User: The target is a DUF4224 domain-containing protein from Burkholderiales.

Target sequence: MTDLALSDIEIHEITGYARPTKQMEVLKSLGIPARRRPDNSVLVLRMHMVHPATVAPTDEPKLKPIRK

Starting minibinder: SPAADQRELARLFRRAIRALIDQEYAEDVLRRIDEARRHARRILRKQEAPSEMVEILARLIRILHRRVSAQVRREEAEERGLLPQ

Predicted starting complex, target first:
Amino acid sequence: MTDLALSDIEIHEITGYARPTKQMEVLKSLGIPARRRPDNSVLVLRMHMVHPATVAPTDEPKLKPIRK
Amino acid sequence: SPAADQRELARLFRRAIRALIDQEYAEDVLRRIDEARRHARRILRKQEAPSEMVEILARLIRILHRRVSAQVRREEAEERGLLPQ
Repeated sequence: MTDLALSDIEIHEITGYARPTKQMEVLKSLGIPARRRPDNSVLVLRMHMVHPATVAPTDEPKLKPIRK
Repeated sequence: SPAADQRELARLFRRAIRALIDQEYAEDVLRRIDEARRHARRILRKQEAPSEMVEILARLIRILHRRVSAQVRREEAEERGLLPQ
């Protein structure tokens, strides 16, 4: 059986966070489509991580200006 | 080992992500991204069949590098007056 969604372990390994709010923040900053499930866990599809054609450029990360 | 390589790559990527989320300077974030890129390149050159997670991390590092580099270039151009405000 092929899982369409990333496991909680995989999401944690990528984002470094266990809390769904932080996981969503990371995925959004990367432009990766992700949703909250009814149990508040994060849903992200494997195809959006492996196949570049599905990455949506929604929000740019907020960065400080270059120091001089 | 392949598992250790994957863990180290994930660690380097998470460090770069943390710097981004904490709104560190773009040059500092870019340095952490470059460290992760070098490690990813070493893994991909030596492993004949890298894991799916390694391929995901390498792709995400490439995306992050593109976005942060573009931001740095844009800010440098604005500072020099080559772009509006």

Advisor: The structures and effects on binding discussed here are a model's predictions, plausible but unmeasured.

User: What happens if the binder changes glutamate 27 to valine, glutamate 52 to tyrosine, arginine 74 to lysine and glutamate 75 to isoleucine?

Advisor: This candidate underperforms the starting design in silico. On helix 3, positions 52 and 74 lose their salt bridges to target Arg46 and Glu60, respectively. Ile75 settles against target Pro65, while position 27 on helix 2 stays peripheral. The lost charge pairs may be responsible, though no substitution is isolated.

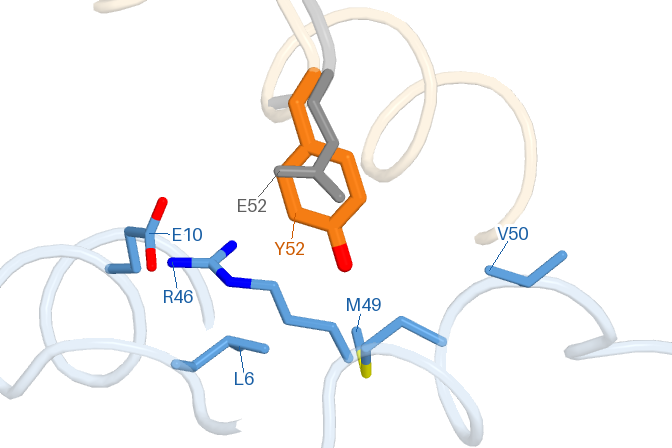
Glutamate 52 to tyrosine near target Glu10, Arg46 and Val50, with the old side chain gray, the new one orange and target residues blue. The close-ups each come from a single predicted structure, whose polar contacts are dashed; the description keeps to bonds found in a majority of the models.

User: What about isoleucine 17 to asparagine, tyrosine 25 to glutamate, methionine 53 to asparagine and arginine 67 to threonine?

Advisor: They are predicted to impair binding severely, and the binder cannot be placed reliably. In the parent, Ile17 on helix 1 covers target Val26 and Leu30, Met53 on helix 3 meets target Ile14, and loop residue Tyr25 lies against target Lys64. Making these side chains more polar probably strips away useful packing.

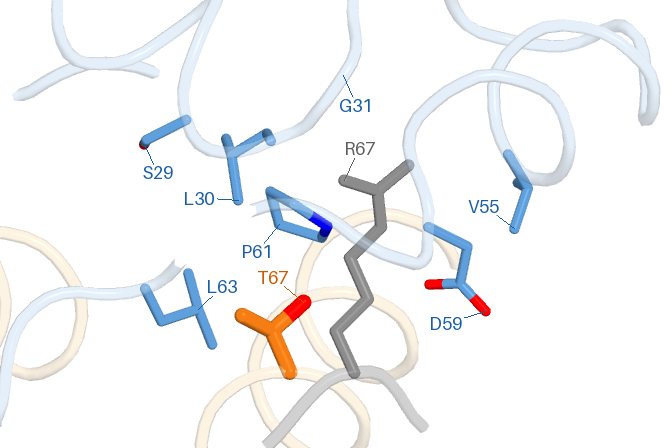
Arginine 67 to threonine near target Ser29, Leu30 and Gly31.

User: And arginine 59 to leucine alone?

Advisor: It is expected to hurt. This helix 3 position trades contact with target Pro52 for Val50. Contacts are also gained elsewhere, so the structure offers no clear explanation.

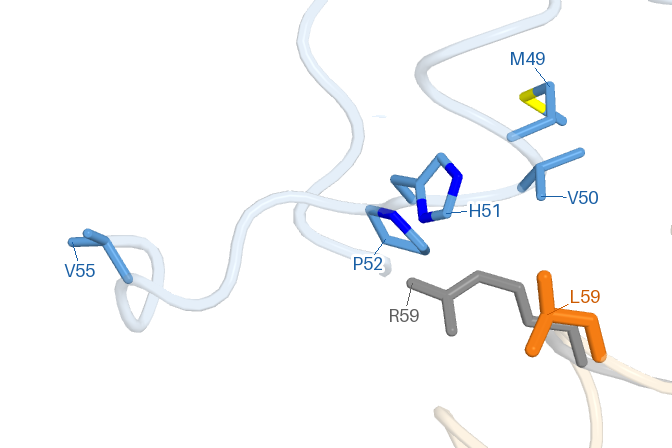
Arginine 59 to leucine beside target Val50 and Pro52.

User: How do arginine 67 to glutamate and glutamate 79 to glutamine fare?

Advisor: This helix 3 pair is predicted to be very harmful, leaving no trustworthy pose. The parent's Glu79 forms a salt bridge with target Lys68, which neutral glutamine cannot keep. Its Arg67 only grazes the target around Ser29 and Leu30, but reversing that charge could matter too.

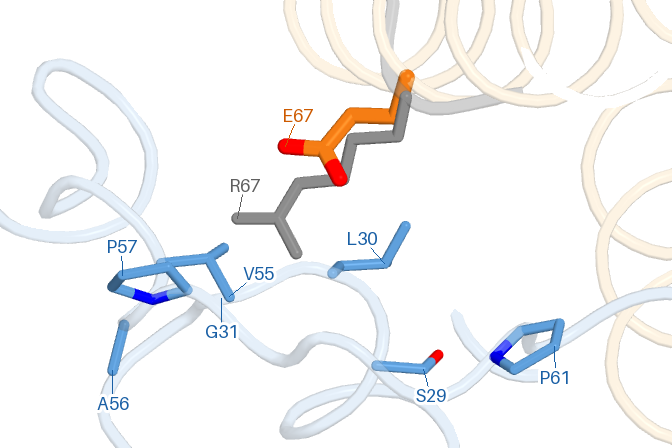
Arginine 67 to glutamate near target Ser29, Leu30 and Pro57.

User: What does arginine 14 to histidine do?

Advisor: It is predicted to improve binding greatly, and this candidate becomes the parent. On helix 1, arginine hydrogen-bonds to the backbone of target Glu13, whereas histidine also bonds to the backbones of Ile14 and Gly16. Its compact ring, able to donate and accept hydrogen bonds, seems to suit this spot where a target helix ends. Elsewhere, binder Arg66 gains a salt bridge to target Glu60.

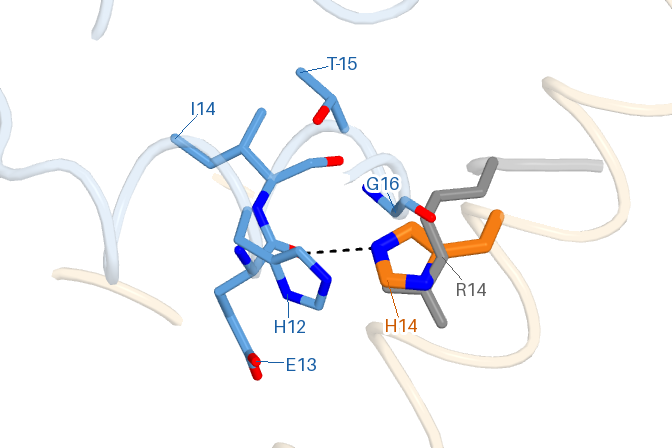
Arginine 14 to histidine beside target Glu13, Ile14 and Gly16.

User: From there, what about histidine 14 to serine, arginine 59 to isoleucine, leucine 60 to methionine and glutamate 75 to leucine?

Advisor: The candidate underperforms badly in silico. Little Ser14 loses the histidine's hydrogen bonds, and nonpolar Ile59 and Leu75 give up those the parent makes to the backbones of target Val50 and Ile66. Met60 adds contact with target Ile14, apparently too little to compensate.

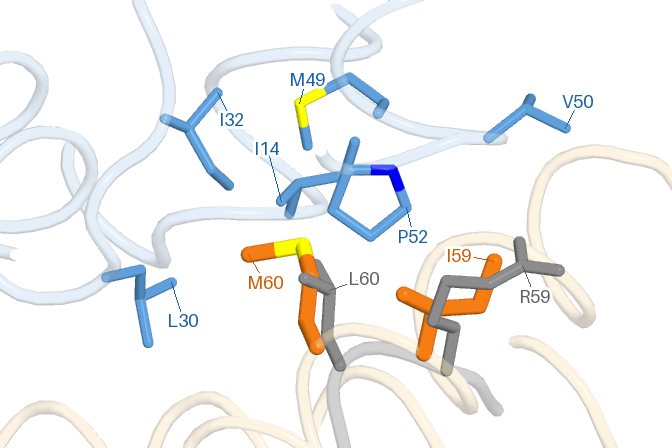
Leucine 60 to methionine and arginine 59 to isoleucine near target Ile14, Leu30, Met49 and Val50.

User: And isoleucine 21 to leucine?

Advisor: It is predicted to be harmless but no real help, so the parent stays. This helix 1 position keeps its contact with target Glu25 and adds Tyr17, while binder Arg66 loses its salt bridge. The gains and losses may cancel.

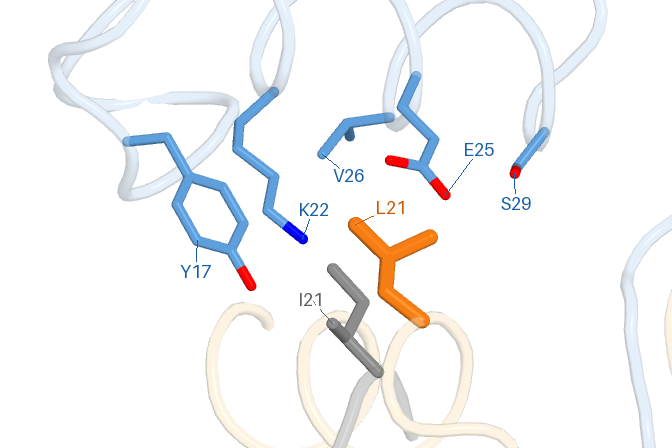
Isoleucine 21 to leucine beside target Tyr17 and Glu25.

User: What comes of valine 68 to tryptophan?

Advisor: Expect it to hurt a great deal. Valine on helix 3 just brushes target Leu63, and tryptophan makes fuller contact. However, binder His14 loses its bond to target Ile14, and binder Leu60 leaves target Leu30, suggesting that the bulky ring shifts the whole binder.

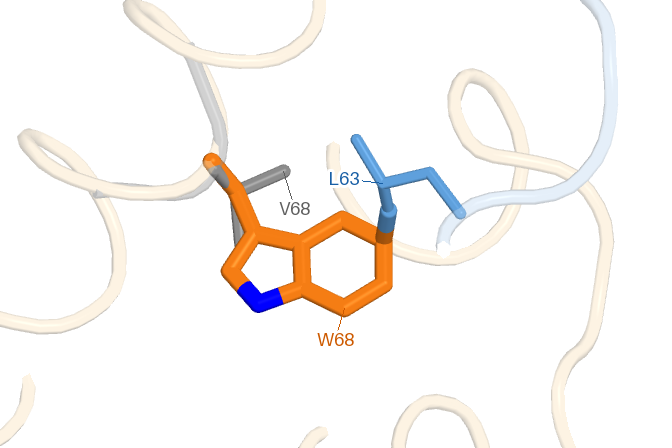
Valine 68 to tryptophan beside target Leu63, with the old binder superposed on the new pose.

User: How about arginine 67 to alanine with valine 72 to phenylalanine?

Advisor: Together they are predicted to impair binding. In this parent, Arg67 hydrogen-bonds to the backbones of target Ser29 and Pro61 and pairs with target Glu60, none of which alanine's side chain can do. Farther along helix 3, Phe72 loses valine's contact with target Ile66. Either loss could contribute.

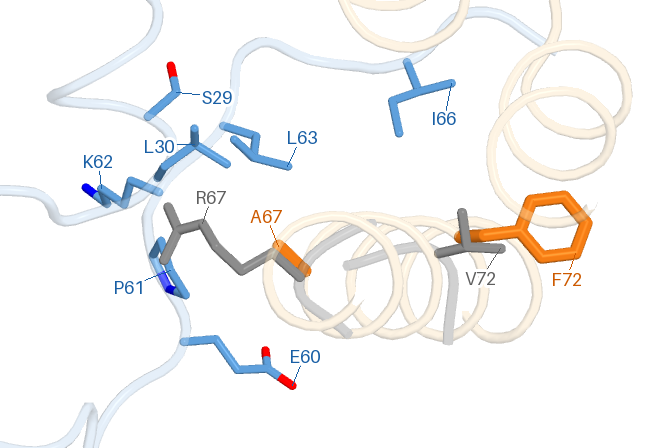
Arginine 67 to alanine and valine 72 to phenylalanine near target Ser29, Glu60 and Ile66.

User: And isoleucine 21 to histidine with glutamate 52 to tyrosine?

Advisor: This pair underperforms the parent in silico. His21 gains a hydrogen bond to target Ser29, but Tyr52 forfeits the salt bridge to target Arg46. That bridge may be worth more than relieving the repulsion between binder Glu52 and target Glu10.

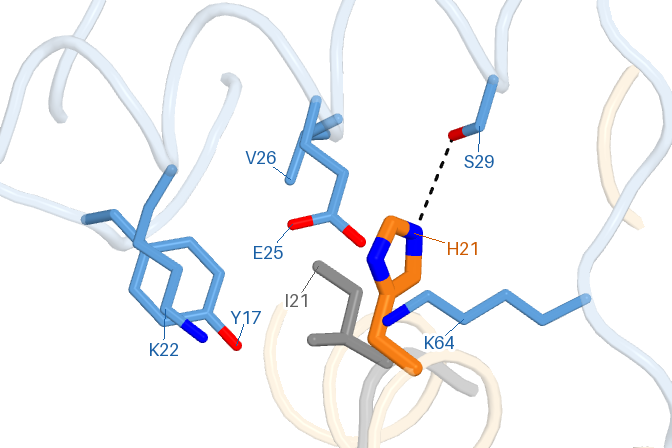
Isoleucine 21 to histidine beside target Glu25, Val26 and Ser29.

User: What about arginine 66 to proline?

Advisor: It is predicted to be very harmful, with no dependable placement of the binder. Proline cannot keep the salt bridge to target Glu60, but the candidate with leucine at 21 loses that bridge at no net cost. Disruption of helix 3 is the likelier cause, since proline lacks the backbone hydrogen a helix relies on.

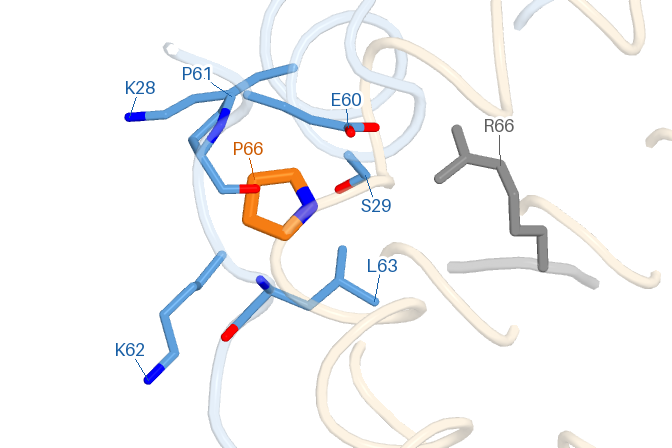
Arginine 66 to proline near target Ser29 and Glu60, with the variant superposed on the parent's pose.

User: What happens with isoleucine 21 to valine, leucine 60 to lysine, arginine 67 to alanine and glutamate 75 to histidine?

Advisor: The combination is expected to hurt badly, and its pose is uncertain. The parent's Leu60 nestles among target Leu30, Ile32 and Met49, a greasy setting where lysine's charge is probably costly. Removing binder Arg67's polar contacts may add to the damage.

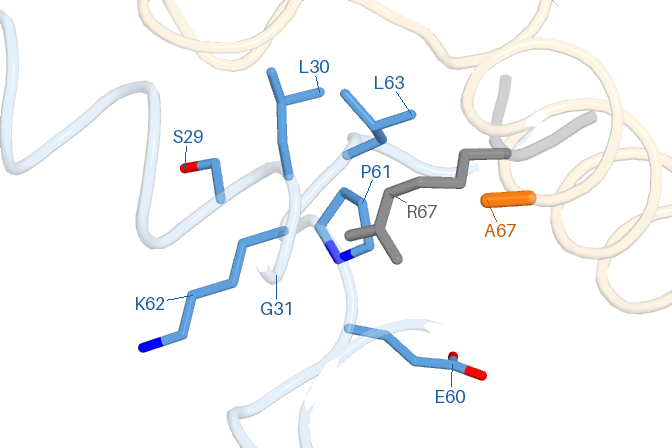
Arginine 67 to alanine near target Ser29, Glu60 and Pro61.

User: And leucine 20 to tyrosine with glutamate 75 to histidine?

Advisor: This candidate outperforms the parent in silico and replaces it. On helix 1, Leu20 touches target Ile66, whereas Tyr20 lies against target Pro61 and Leu63 and hydrogen-bonds to Glu60. His75 keeps contact with target Pro65 but lets go of Ile66, and binder Glu24 gains a backbone pairing with target Lys64. Tyrosine's ring and hydroxyl plausibly help hold this target loop, though the credit cannot be divided.

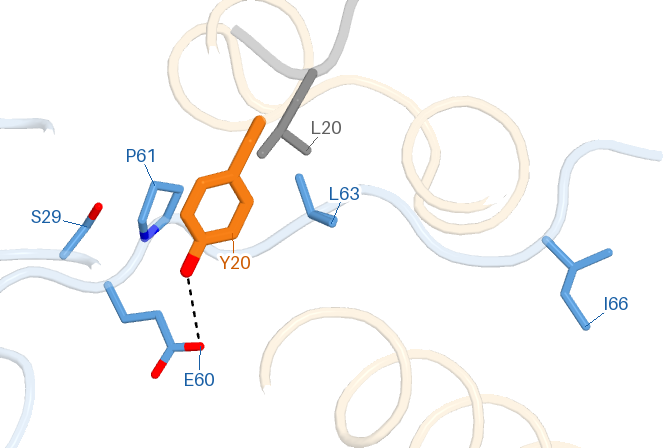
Leucine 20 to tyrosine beside target Glu60, Pro61 and Leu63.

User: How do glutamate 52 to isoleucine and histidine 75 to isoleucine compare?

Advisor: They are predicted to be harmful. Ile75 meets target Pro65 as histidine does, while Ile52 loses the bridge to target Arg46 and only skims Val50. That points to position 52 without proving it.

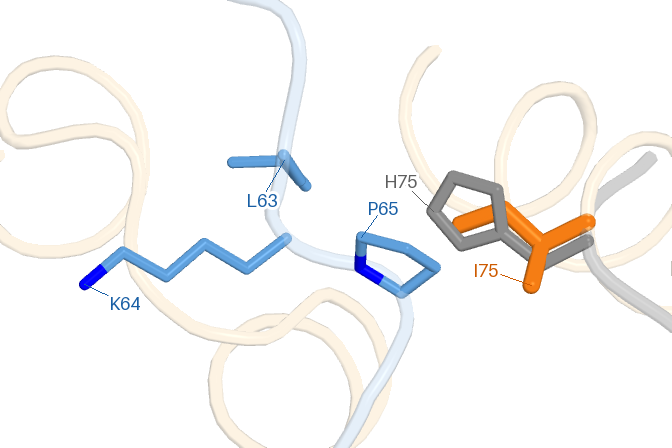
Histidine 75 to isoleucine beside target Pro65.

User: What about isoleucine 21 to leucine, isoleucine 33 to valine, glutamate 55 to isoleucine and arginine 59 to asparagine?

Advisor: The set is predicted to improve binding, and all four carry forward. Asn59 keeps arginine's hydrogen bond to the backbone of target Val50 and adds one to Met49, as a short amide is well suited to do. Leu21 again reaches target Tyr17. Ile55 on helix 3 scarcely meets the target, and Val33 on helix 2 has no consistent contact. Asn59 is a plausible contributor, but is not tested alone.

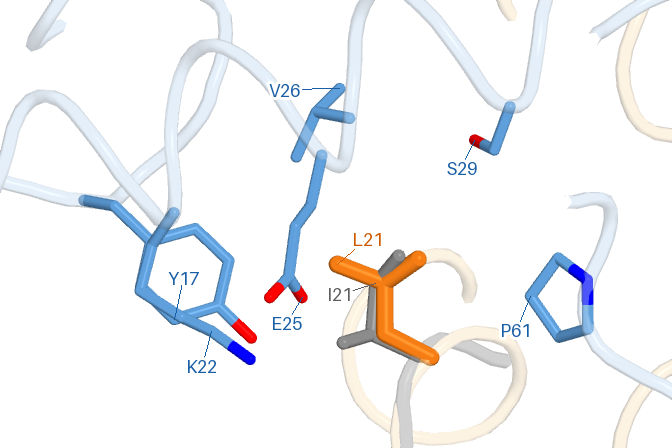
Isoleucine 21 to leucine beside target Tyr17, Glu25 and Val26.

User: And isoleucine 63 to valine?

Advisor: It is predicted to be about neutral, so the parent keeps isoleucine. The shorter side chain on helix 3 loses target Thr54 but retains Leu30 and Pro52, which seems sufficient.

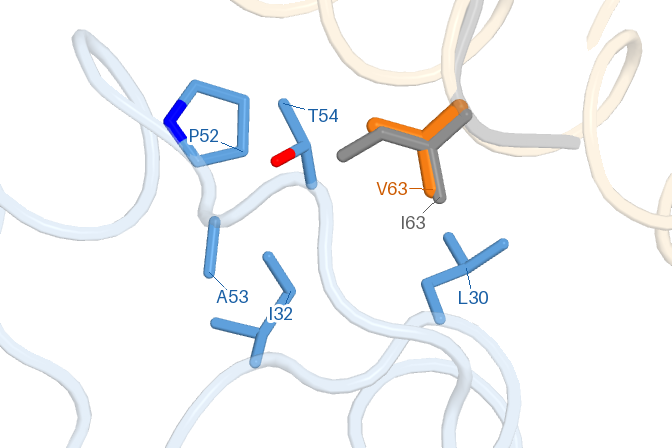
Isoleucine 63 to valine near target Leu30, Pro52 and Thr54.

User: Which design is best overall, and what does this target want from a binder?

Advisor: The current parent, which far outperforms the start in silico and has a confidently predicted interface. It carries His14, Tyr20, Leu21, Val33, Ile55, Asn59 and His75.

Its sequence: SPAADQRELARLFHRAIRAYLDQEYAEDVLRRVDEARRHARRILRKQEAPSEMVIILANLIRILHRRVSAQVRRHEAEERGLLPQ

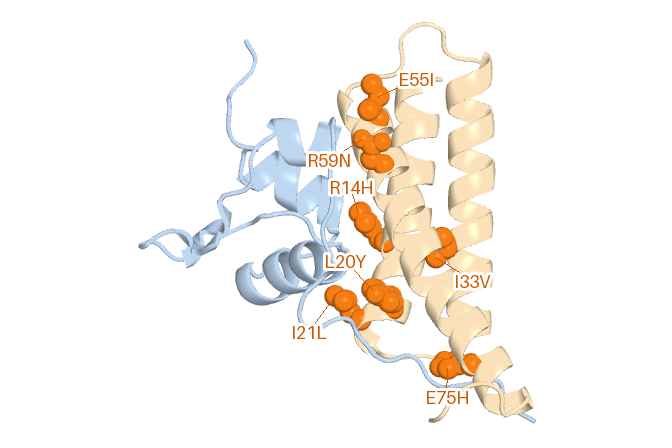
The final complex, with the target pale blue, the binder pale orange and side chains that differ from the start as orange spheres.

The predictions favor a hydrophobic center, with binder Ile17, Met53, Ile56, Leu60, Ile63 and Leu64 covering the patch around target Ile14, Leu30 and Met49. Modest aliphatic swaps are tolerated at binder positions 21 and 63.

Around that center, they favor compact polar side chains that bond to the target's backbone. Binder His14 is the clearest case, with Asn59 supported only in combination. Evidence from combined substitutions also favors binder Tyr20 against the target loop from Glu60 to Leu63, binder Glu52 paired with target Arg46, and binder Arg67 paired with target Glu60.

They disfavor proline at binder position 66, tryptophan at 68 and leucine at 59. Less directly, they warn against putting polar or charged residues in the hydrophobic center and against removing the charges at 52 and 67.